# Design review: a nanobody against a DUF2513 domain-containing protein

The target is a DUF2513 domain-containing protein from Gammaproteobacteria.

Target sequence: MYDIHIEEFYRDCAVVLLQLYQSFPVKSSVFVEDVAGPDNPDEFGLHSPRFQACFGAMLWLESEGYMSFESTLRQEAIEQATLSALGLRLLNHLSDELAEEDNKLPNVEILRIALKNGTSTHLARLMIHLFSEYKNK

Starting nanobody, numbered sequentially along the chain: EVQLVESGGGVVQPGGSLRLSCAASGFTVSDSAISWVRQAPGKGPEWVSRIFANTDIKYYADSVKGRFTISRDNSKNTLYLQMNSLRPEDTALYYCARWDQDYGNYASSSQGTLVTVSS

Predicted starting complex, target first:
């Protein structure tokens, strides 16, 4: 079991990657509200730590080479985003080690199942494994 | 179960107006963030406008700001896009989209509504 904010980070990464996969190869916007849920800024215009962390996960995914985007809409969205070759390979590769049955599944399908039916700890373990196996360095 | 159906598209002269509708079923429009997205021929999808969940906070792409207005009618569970001062570059297939966190994909209309602005 990982710290809550770390499990949230891996969940956010999975959701963002899945959204970009659905639109690939067409560039699209990813809105933080779609990933972290609605958040109204406080009286000083500050979003919650949860909202800010989700935006940070999007920046981290680009920084680590899994996707790219052209710009941001303040802290609400990334714009003109798409998967990199590395991100696409991470999602399309067939994983024997993660399949529970004899049939192999692409990692994207395993992530969809884990997001819908799995625990946050299970999803985090899966993402840790995938990022370890598919990295630029 | 979740369904979005667009209507109101058509052919209009530059400077004209159209109102698009997005009728929702299987969920409550006031509780959801919903976007209008358009796709012109030979181009990728472009975010046009968005209304956020549980508020009337709204965002518009710079290309449409001041000309387009997003709104919703909770009694009809319907989202609207009022398009004024239309230009030829607004020609596109328009659709509304909602992200479904439980299934990890967009719950969006499969069809959209075509807007053609021509002189």
């Amino acid at each position: 079991m990982y710290d809550i904010h770390i499990e949230e980070f891996y969940r956010d990464c999975a959701v963002v990657l899945l959204q970009l996969y659905q639109s690939f190869p067409v560039k699209s916007s990813v809105f933080v509200e779609d990933v972290a849920g609605p958040d109204n800024p406080d009286e000083f215009g500050l979003h919650s730590p949860r909202f800010q962390a989700c935006f940070g996960a999007m920046l981290w995914l680009e920084s680590e080479g899994y996707m790219s985007f052209e710009s941001t809409l303040r802290q609400e969205a990334i714009e003109q985003a798409t998967l990199s070759a590395l991100g696409l390979r991470l999602l399309n590769h067939l994983s024997d080690e993660l399949a529970e049955e004899d049939n192999k599944l692409p990692n994207v399908e395993i992530l969809r199942i884990a997001l819908k039916n799995g625990t946050s700890t299970h999803l985090a373990r899966l993402m840790i494994h995938l990022f370890s196996e598919y990295k630029n360095k | 179960e979740v369904q979005l159906v667009e209507s109101g598209g058509g052919v209009v002269q530059p400077g004209g107006s159209l109102r698009l509708s997005c009728a929702a079923s299987g969920f409550t429009v006031s509780d959801s963030a919903i976007s209008w997205v358009r796709q012109a021929p030979g181009k990728g999808p472009e975010w046009v406008s968005r209304i956020f969940a549980n508020t009337d906070i709204k965002y518009y792409a710079d290309s449409v700001k001041g000309r387009f207005t997003i709104s919703r009618d909770n009694s009809k569970n319907t989202l609207y896009l009022q398009m004024n001062s239309l230009r030829p570059e607004d020609t596109a297939l328009y659709y509304c989209a909602r992200w479904d966190q439980d299934y990890g994909n967009y719950a969006s209309s499969s069809q959209g509504t075509l807007v053609t602005v021509s002189s």

Every structure and binding effect described here is predicted by computation, not measured.

Mutant 1. Ala53Gly and Tyr106Asn together make the binder's predicted binding worse, and the starting design remains the running best. In that design, Ala53 of the CDR2 loop rests on target Pro38 and makes a backbone hydrogen bond to target Glu33. Tyr106 of CDR3 lies against target Gln19 and Gln22, hydrogen-bonding to the former. The mutant has no reliable pose, and either a looser backbone at 53 or the missing ring at 106 could be responsible.

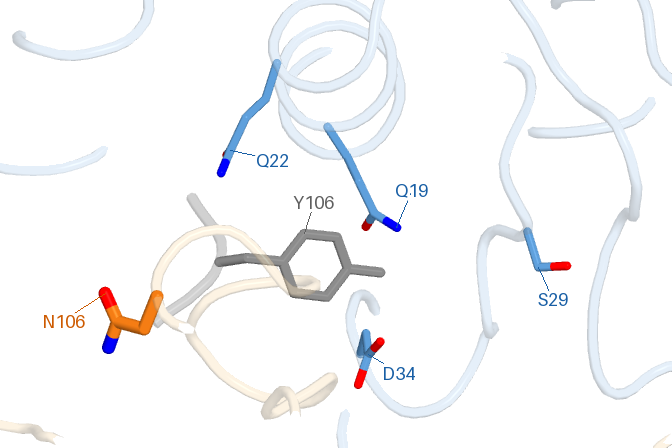
Tyr106Asn is laid onto the earlier design's pose, with the old side chain in gray, the new one in orange and target Gln19, Gln22, Ser29 and Asp34 in blue. In every panel, a dashed line is a polar contact in that particular model; the text counts only contacts that most of the models share.

Mutant 2. Bearing Thr55Val and Tyr106Phe, the binder is predicted to bind less strongly, so neither is kept. Each mutation takes away a hydroxyl: Thr55 in CDR2 only grazes target Asn40, while Tyr106 hydrogen-bonds to target Gln19. Losing that bond may matter in this design, but the mutant cannot be placed with confidence and the two effects cannot be separated.

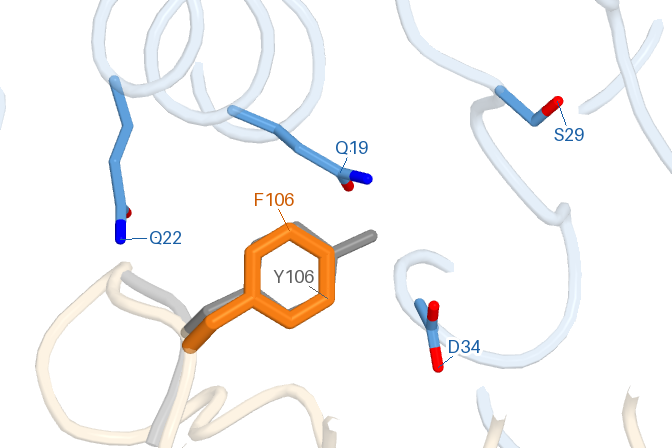
Tyr106Phe is shown with target Gln19, Gln22, Ser29 and Asp34.

Mutant 3. The Arg50Thr form is modelled to grip the target less tightly and is set aside. Arg50, at the start of CDR2, lies against target Phe31 and forms salt bridges with target Glu33 and Asp34. Threonine has neither the reach nor the charge to pair with these acids, which probably explains why no dependable binding mode emerges.

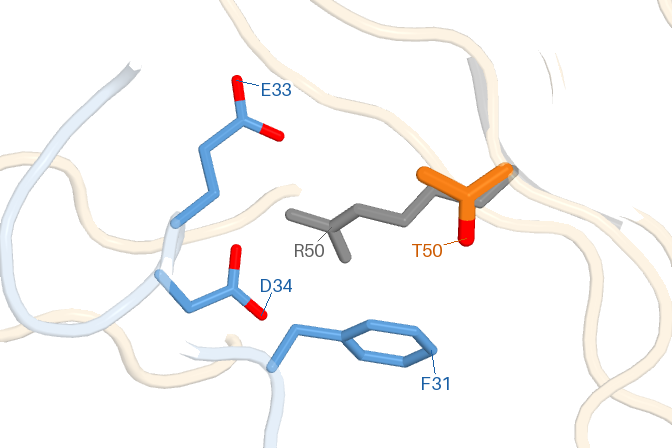
Arg50Thr is laid onto the earlier design's pose beside target Phe31, Glu33 and Asp34.

Mutant 4. Next to the running best, the Gly104Leu variant is predicted to bind better, and it takes over that role. Gly104 in CDR3 only skims target Leu18, Gln22 and Leu115. Leucine settles against Leu18 and Leu115, both in target helices, and covering this hydrophobic patch appears to outweigh the lost contact between binder Tyr103 and target Lys116.

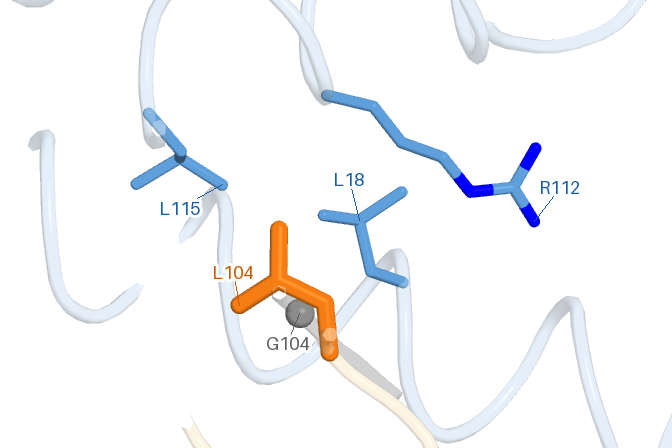
Gly104Leu is shown with target Leu18, Arg112 and Leu115.

Mutant 5. With Asn105Pro present, the binder's hold is expected to loosen greatly, and the mutation is dropped. Asn105 hardly meets target Gln22, so lost contact does little to explain the absence of a credible pose. Proline restricts the backbone and removes its amide hydrogen, which may distort CDR3 right beside the binder's Leu104.

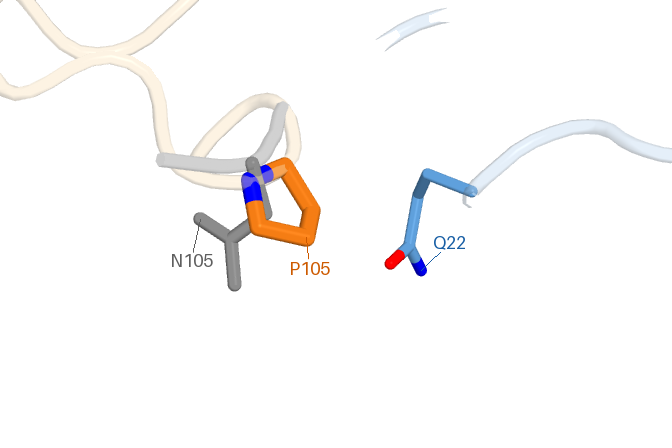
Asn105Pro is shown with target Gln22.

Mutant 6. Phe52Asn and Asn105Pro together make predicted binding far worse, leaving the running best unchanged. The ring of Phe52 in CDR2 lies against target Glu33 and Glu76, and the mutant finds no convincing position on the target. Because the proline alone already causes a large loss, this result says little about asparagine at 52.

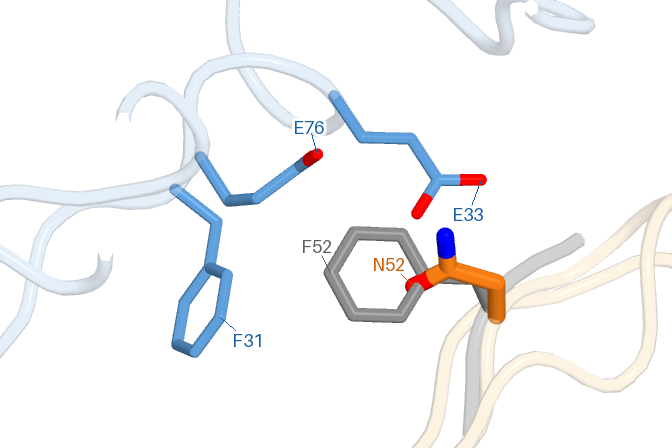
Phe52Asn is shown with target Phe31, Glu33 and Glu76.

Mutant 7. Bearing Arg50Gln, the binder is computed to bind far less strongly, so arginine stays. Glutamine is longer than threonine and can form hydrogen bonds, but it cannot replace the salt bridges to target Glu33 and Asp34, and the pose is again uncertain. Losses with both neutral replacements suggest that this acidic site needs the positive charge, perhaps along with arginine's packing against target Phe31.

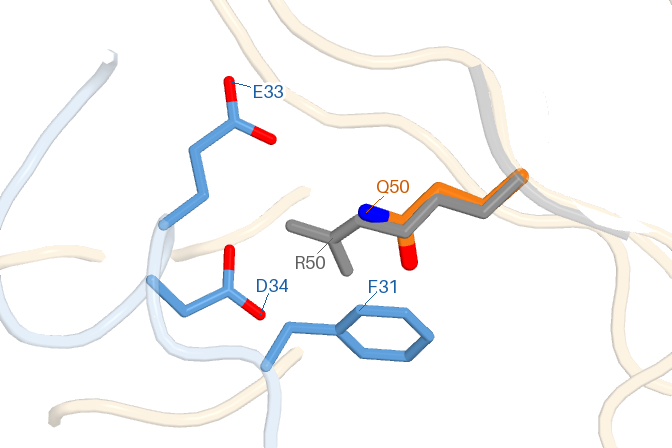
Arg50Gln is laid onto the earlier design's pose beside target Phe31, Glu33 and Asp34.

Mutant 8. The form with Asp102Asn and Tyr106Ile is predicted to grip about as tightly as the running best and is not adopted. Binder residue 102 goes from no lasting contact to brushing target Lys116. Position 106 trades its hydrogen bond to target Gln19 for a backbone one to target Gln22, and binder Tyr59 leaves target Arg74. Tyrosine at 106 thus seems replaceable, at least alongside Asn102 and Leu104.

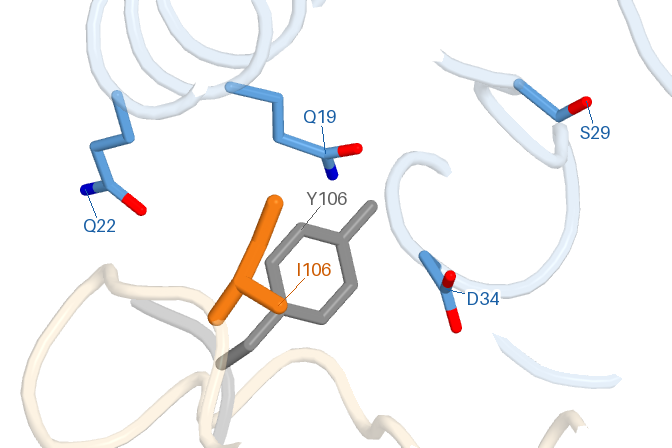
Tyr106Ile is shown with target Gln19, Gln22, Ser29 and Asp34.

Mutant 9. Next to the running best, the Leu104Gln variant binds worse in the model, and leucine is retained. Glutamine lies against target Val15 and gives up leucine's contacts with target Leu18 and Leu115. The two side chains are similar in size, so the likely cause is that a polar amide suits the hydrophobic patch poorly.

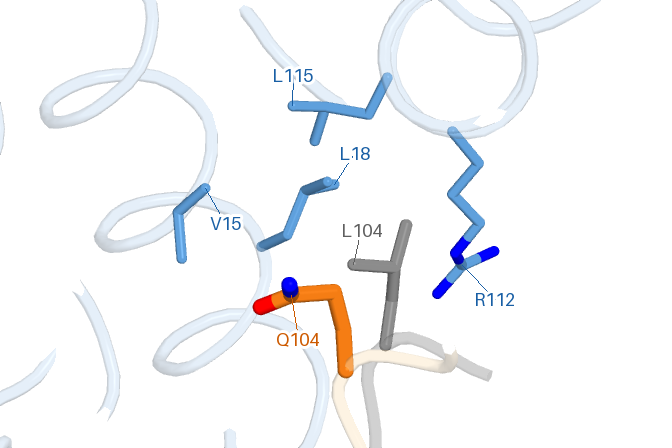
Leu104Gln is shown with target Val15, Leu18, Arg112 and Leu115.

Mutant 10. With Ala33Arg present, the binder's predicted hold stays about the same, and the running best stands. Ala33 in CDR1 touches target Glu33, whereas arginine hydrogen-bonds to that residue's backbone and also reaches target Asp34. The pose shifts: binder Trp47 gains target Ser28 and binder Tyr59 gains target Ser29 and Phe31. Meanwhile Tyr59 loses target Arg74 and its hydrogen bond to target Glu76, and binder Pro45 leaves target Val26. Gains and losses appear to cancel.

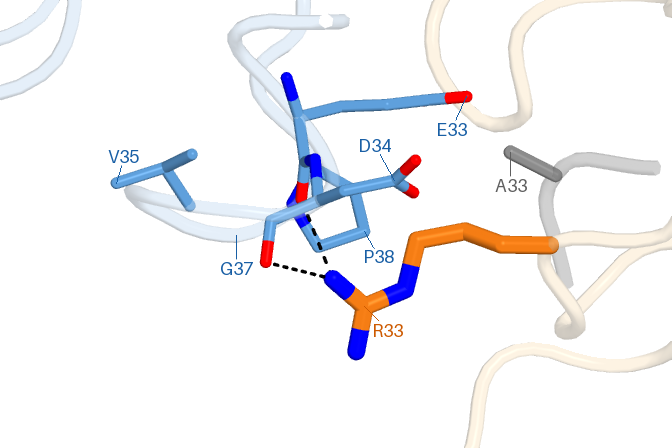
Ala33Arg is shown with target Glu33, Asp34, Val35, Gly37 and Pro38.

Mutant 11. Asn105Tyr makes no clear difference to predicted binding and is not carried forward. Like asparagine, tyrosine makes only glancing contact with target Gln22. That so large a ring is tolerated supports the idea that proline's cost at this position comes through the backbone.

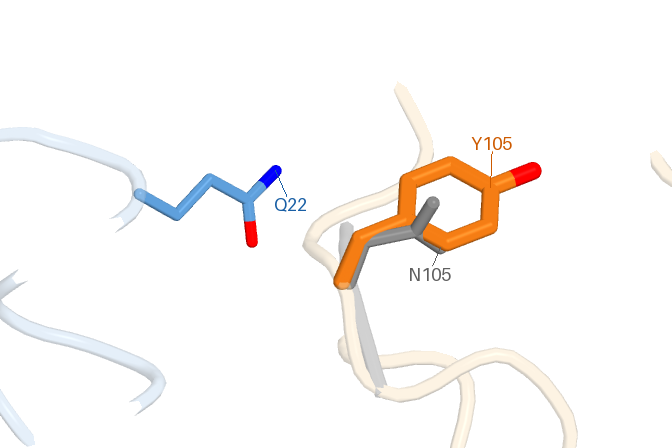
Asn105Tyr is shown with target Gln22.

Mutant 12. Bearing Trp99Lys and Asn105Tyr, the binder is expected to bind far less strongly, and both are discarded. Trp99, at the start of CDR3, presses against target Gln19 and Asp34, while the mutant yields no trustworthy pose. Since Asn105Tyr alone is neutral, Trp99Lys is the probable cause. A thin, flexible lysine apparently cannot stand in for the broad indole ring, even near an acid.

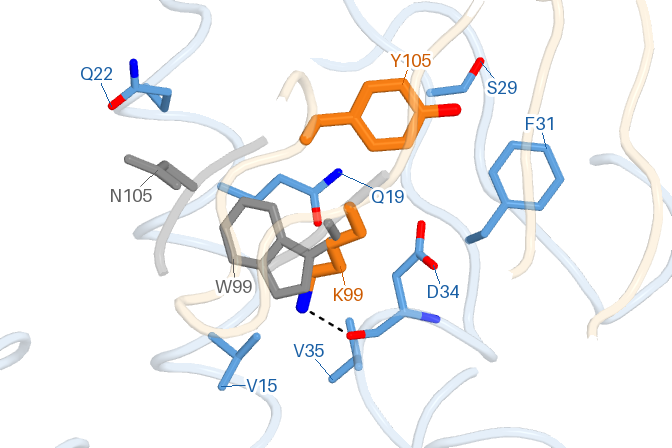
Trp99Lys and Asn105Tyr are shown with target residues including Val15, Gln19, Gln22 and Asp34.

Mutant 13. The form with Gln101Tyr and Tyr103Glu is predicted to grip more tightly and becomes the running best. Gln101 in CDR3 hydrogen-bonds to the backbone of target Asp34; tyrosine bonds to the backbone of target Glu33 instead and lies against Asp34. Binder Tyr59 also exchanges target Arg74 and Glu76 for a hydrogen bond to Glu79. Position 103 has no persistent contact before or after. The new ring is a plausible source of the gain, but a contribution from Glu103 cannot be excluded.

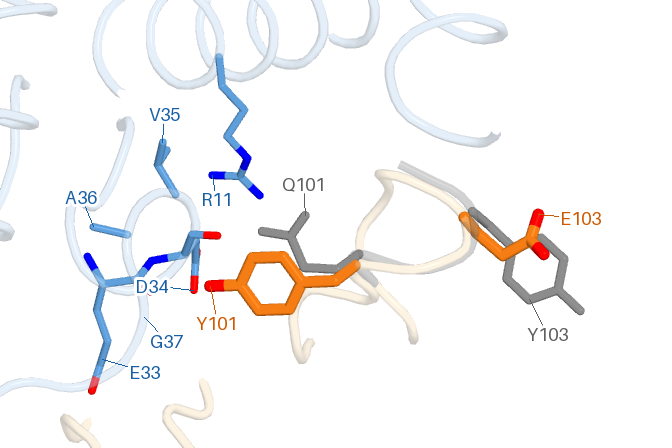
Gln101Tyr and Tyr103Glu are shown with target residues including Arg11, Glu33, Asp34 and Val35.

Mutant 14. Next to the running best, the Ala33Gly variant is computed to bind better, and the mutation is kept. Its own contact with target Glu33 fades, so the gain has no direct local explanation. Elsewhere, binder Trp47 meets target Leu73, binder Ile57 meets target Glu76, and binder Tyr59 moves its hydrogen bond from target Glu79 back to Glu76. Removing the methyl may let the binder sit more closely against these target strands.

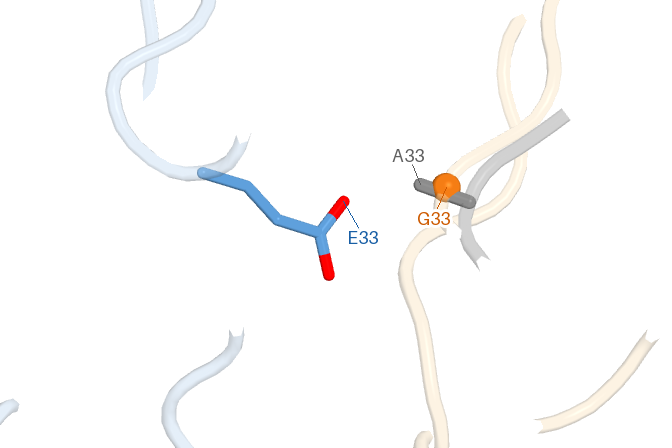
Ala33Gly is shown with target Glu33.

Mutant 15. With Ser32Tyr and Tyr101Phe present, the binder's hold is predicted to tighten, and both join the running best. Residue 32 in CDR1 has no stable contact with the target in either form. Phe101 gives up the hydrogen bond to target Glu33 but covers target Val35 as well as Asp34, and binder Tyr106 now also rests on Asp34. This suggests that the ring matters more than the hydroxyl, although Tyr32 could help indirectly.

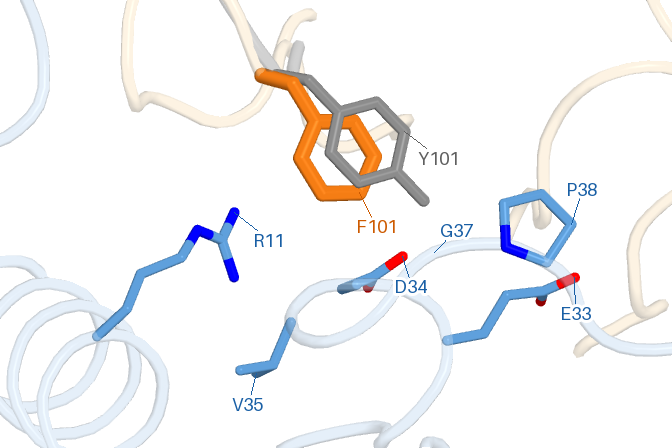
Tyr101Phe is shown with target residues including Arg11, Glu33, Asp34 and Val35.

Mutant 16. Phe101Gln and Asn105Ser together make modelled binding worse, and neither is kept. Glutamine only brushes target Arg11 and Asp34, where phenylalanine sits against Asp34 and Val35. Serine at 105 remains as marginal to target Gln22 as asparagine. The lost ring packing is the likelier cause, though neither mutation is tested alone.

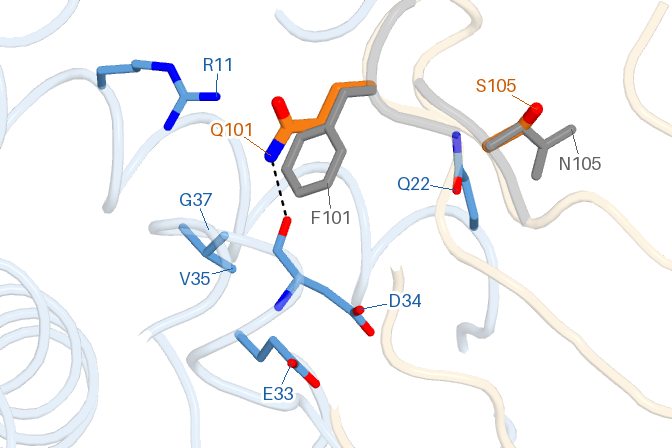
Phe101Gln and Asn105Ser are shown with target residues including Arg11, Gln22, Asp34 and Val35.

Mutant 17. Bearing Tyr59Gly and Leu104Glu, the binder is predicted to bind far less strongly, and the pair is rejected. Tyr59, on the strand following the CDR2 loop, lies against target Leu73 and hydrogen-bonds to target Glu76; glycine scarcely reaches Leu73. Leu104 covers target Leu18, Leu115 and Lys116, whereas glutamate just grazes Val15, plausibly because burying a charge is costly. Binder Phe101 also loses target Val35. New contacts from binder Phe52 and Asn105 do not compensate, and each mutation's share of the loss is unknown.

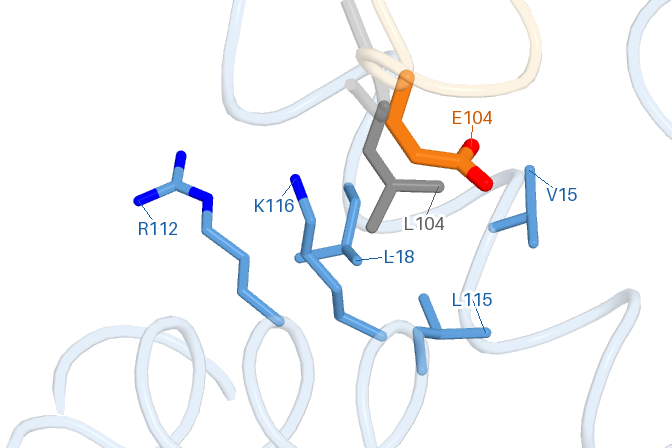
Leu104Glu is shown with target Val15, Leu18, Arg112, Leu115 and Lys116.

Mutant 18. The form with Asn54Lys and Phe101Arg is expected to grip less tightly, so the running best is unchanged. Residue 54 in CDR2 only skims target Asn40 either way. Arg101 stays against target Asp34 without forming a salt bridge and loses target Val35. Binder Trp99 and Tyr106 lose their hydrogen bonds to Asp34, although Trp99 gains contact with target Gln22. The arginine probably disturbs this cluster, but the lysine may also contribute.

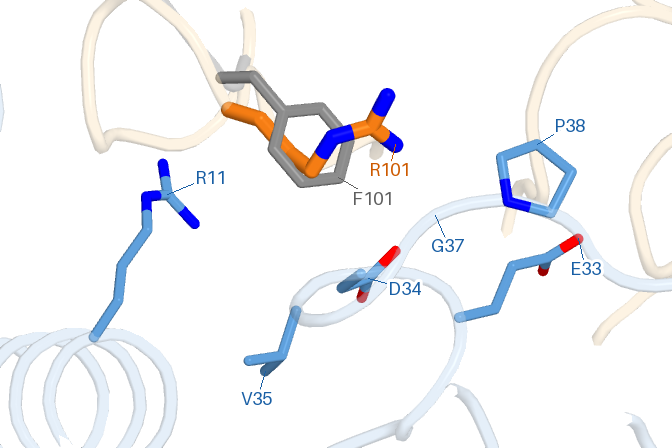
Phe101Arg is shown with target residues including Arg11, Glu33, Asp34 and Val35.

The best design overall is mutant 15, which is predicted to bind far better than the start and has a confidently modelled interface. Relative to the starting nanobody, it carries Ser32Tyr, Ala33Gly, Gln101Phe, Tyr103Glu and Gly104Leu.

Final sequence: EVQLVESGGGVVQPGGSLRLSCAASGFTVSDYGISWVRQAPGKGPEWVSRIFANTDIKYYADSVKGRFTISRDNSKNTLYLQMNSLRPEDTALYYCARWDFDELNYASSSQGTLVTVSS

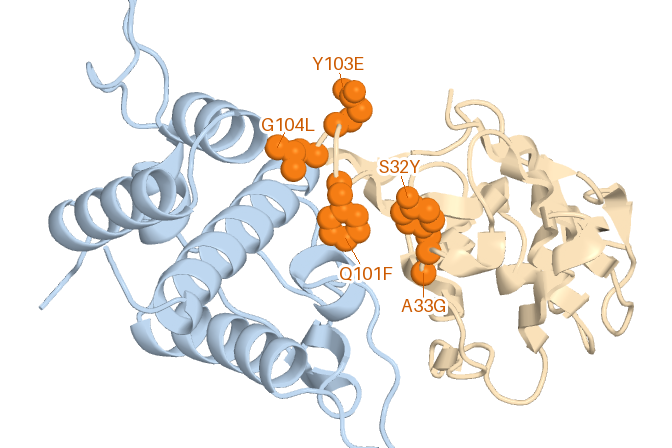
The whole final complex is shown with the target in pale blue, the binder in pale orange and the side chains that differ from the start as orange spheres.

The predictions favor a binder built around target Glu33 and Asp34. Binder Arg50 pairs with these acids, while the rings of Phe52, Trp99, Phe101 and Tyr106 pack around them and the backbone of Ala53 hydrogen-bonds to Glu33. The best-supported choices here are arginine at 50, tryptophan at 99 and, from paired mutations only, an aromatic ring at 101. Position 106 can also accept isoleucine in at least one setting.

Beyond this center, the models favor a hydrophobic side chain such as leucine at binder position 104, covering target Leu18 and Leu115. They also place binder Trp47 against target Phe31, and binder Ile57 and Tyr59 against the target strands around Leu73 and Glu76, a fit that glycine at binder position 33 appears to help. Binder Tyr32 and Glu103 have no demonstrated role of their own.

The predictions argue against neutral replacements for Arg50, polar or charged residues at 104, and proline at 105. They also give no support to adding positive charge simply because the site is acidic: arginine at binder position 33 brings no gain, and the mutants that trade a ring for lysine at 99 or arginine at 101 are predicted to bind more weakly.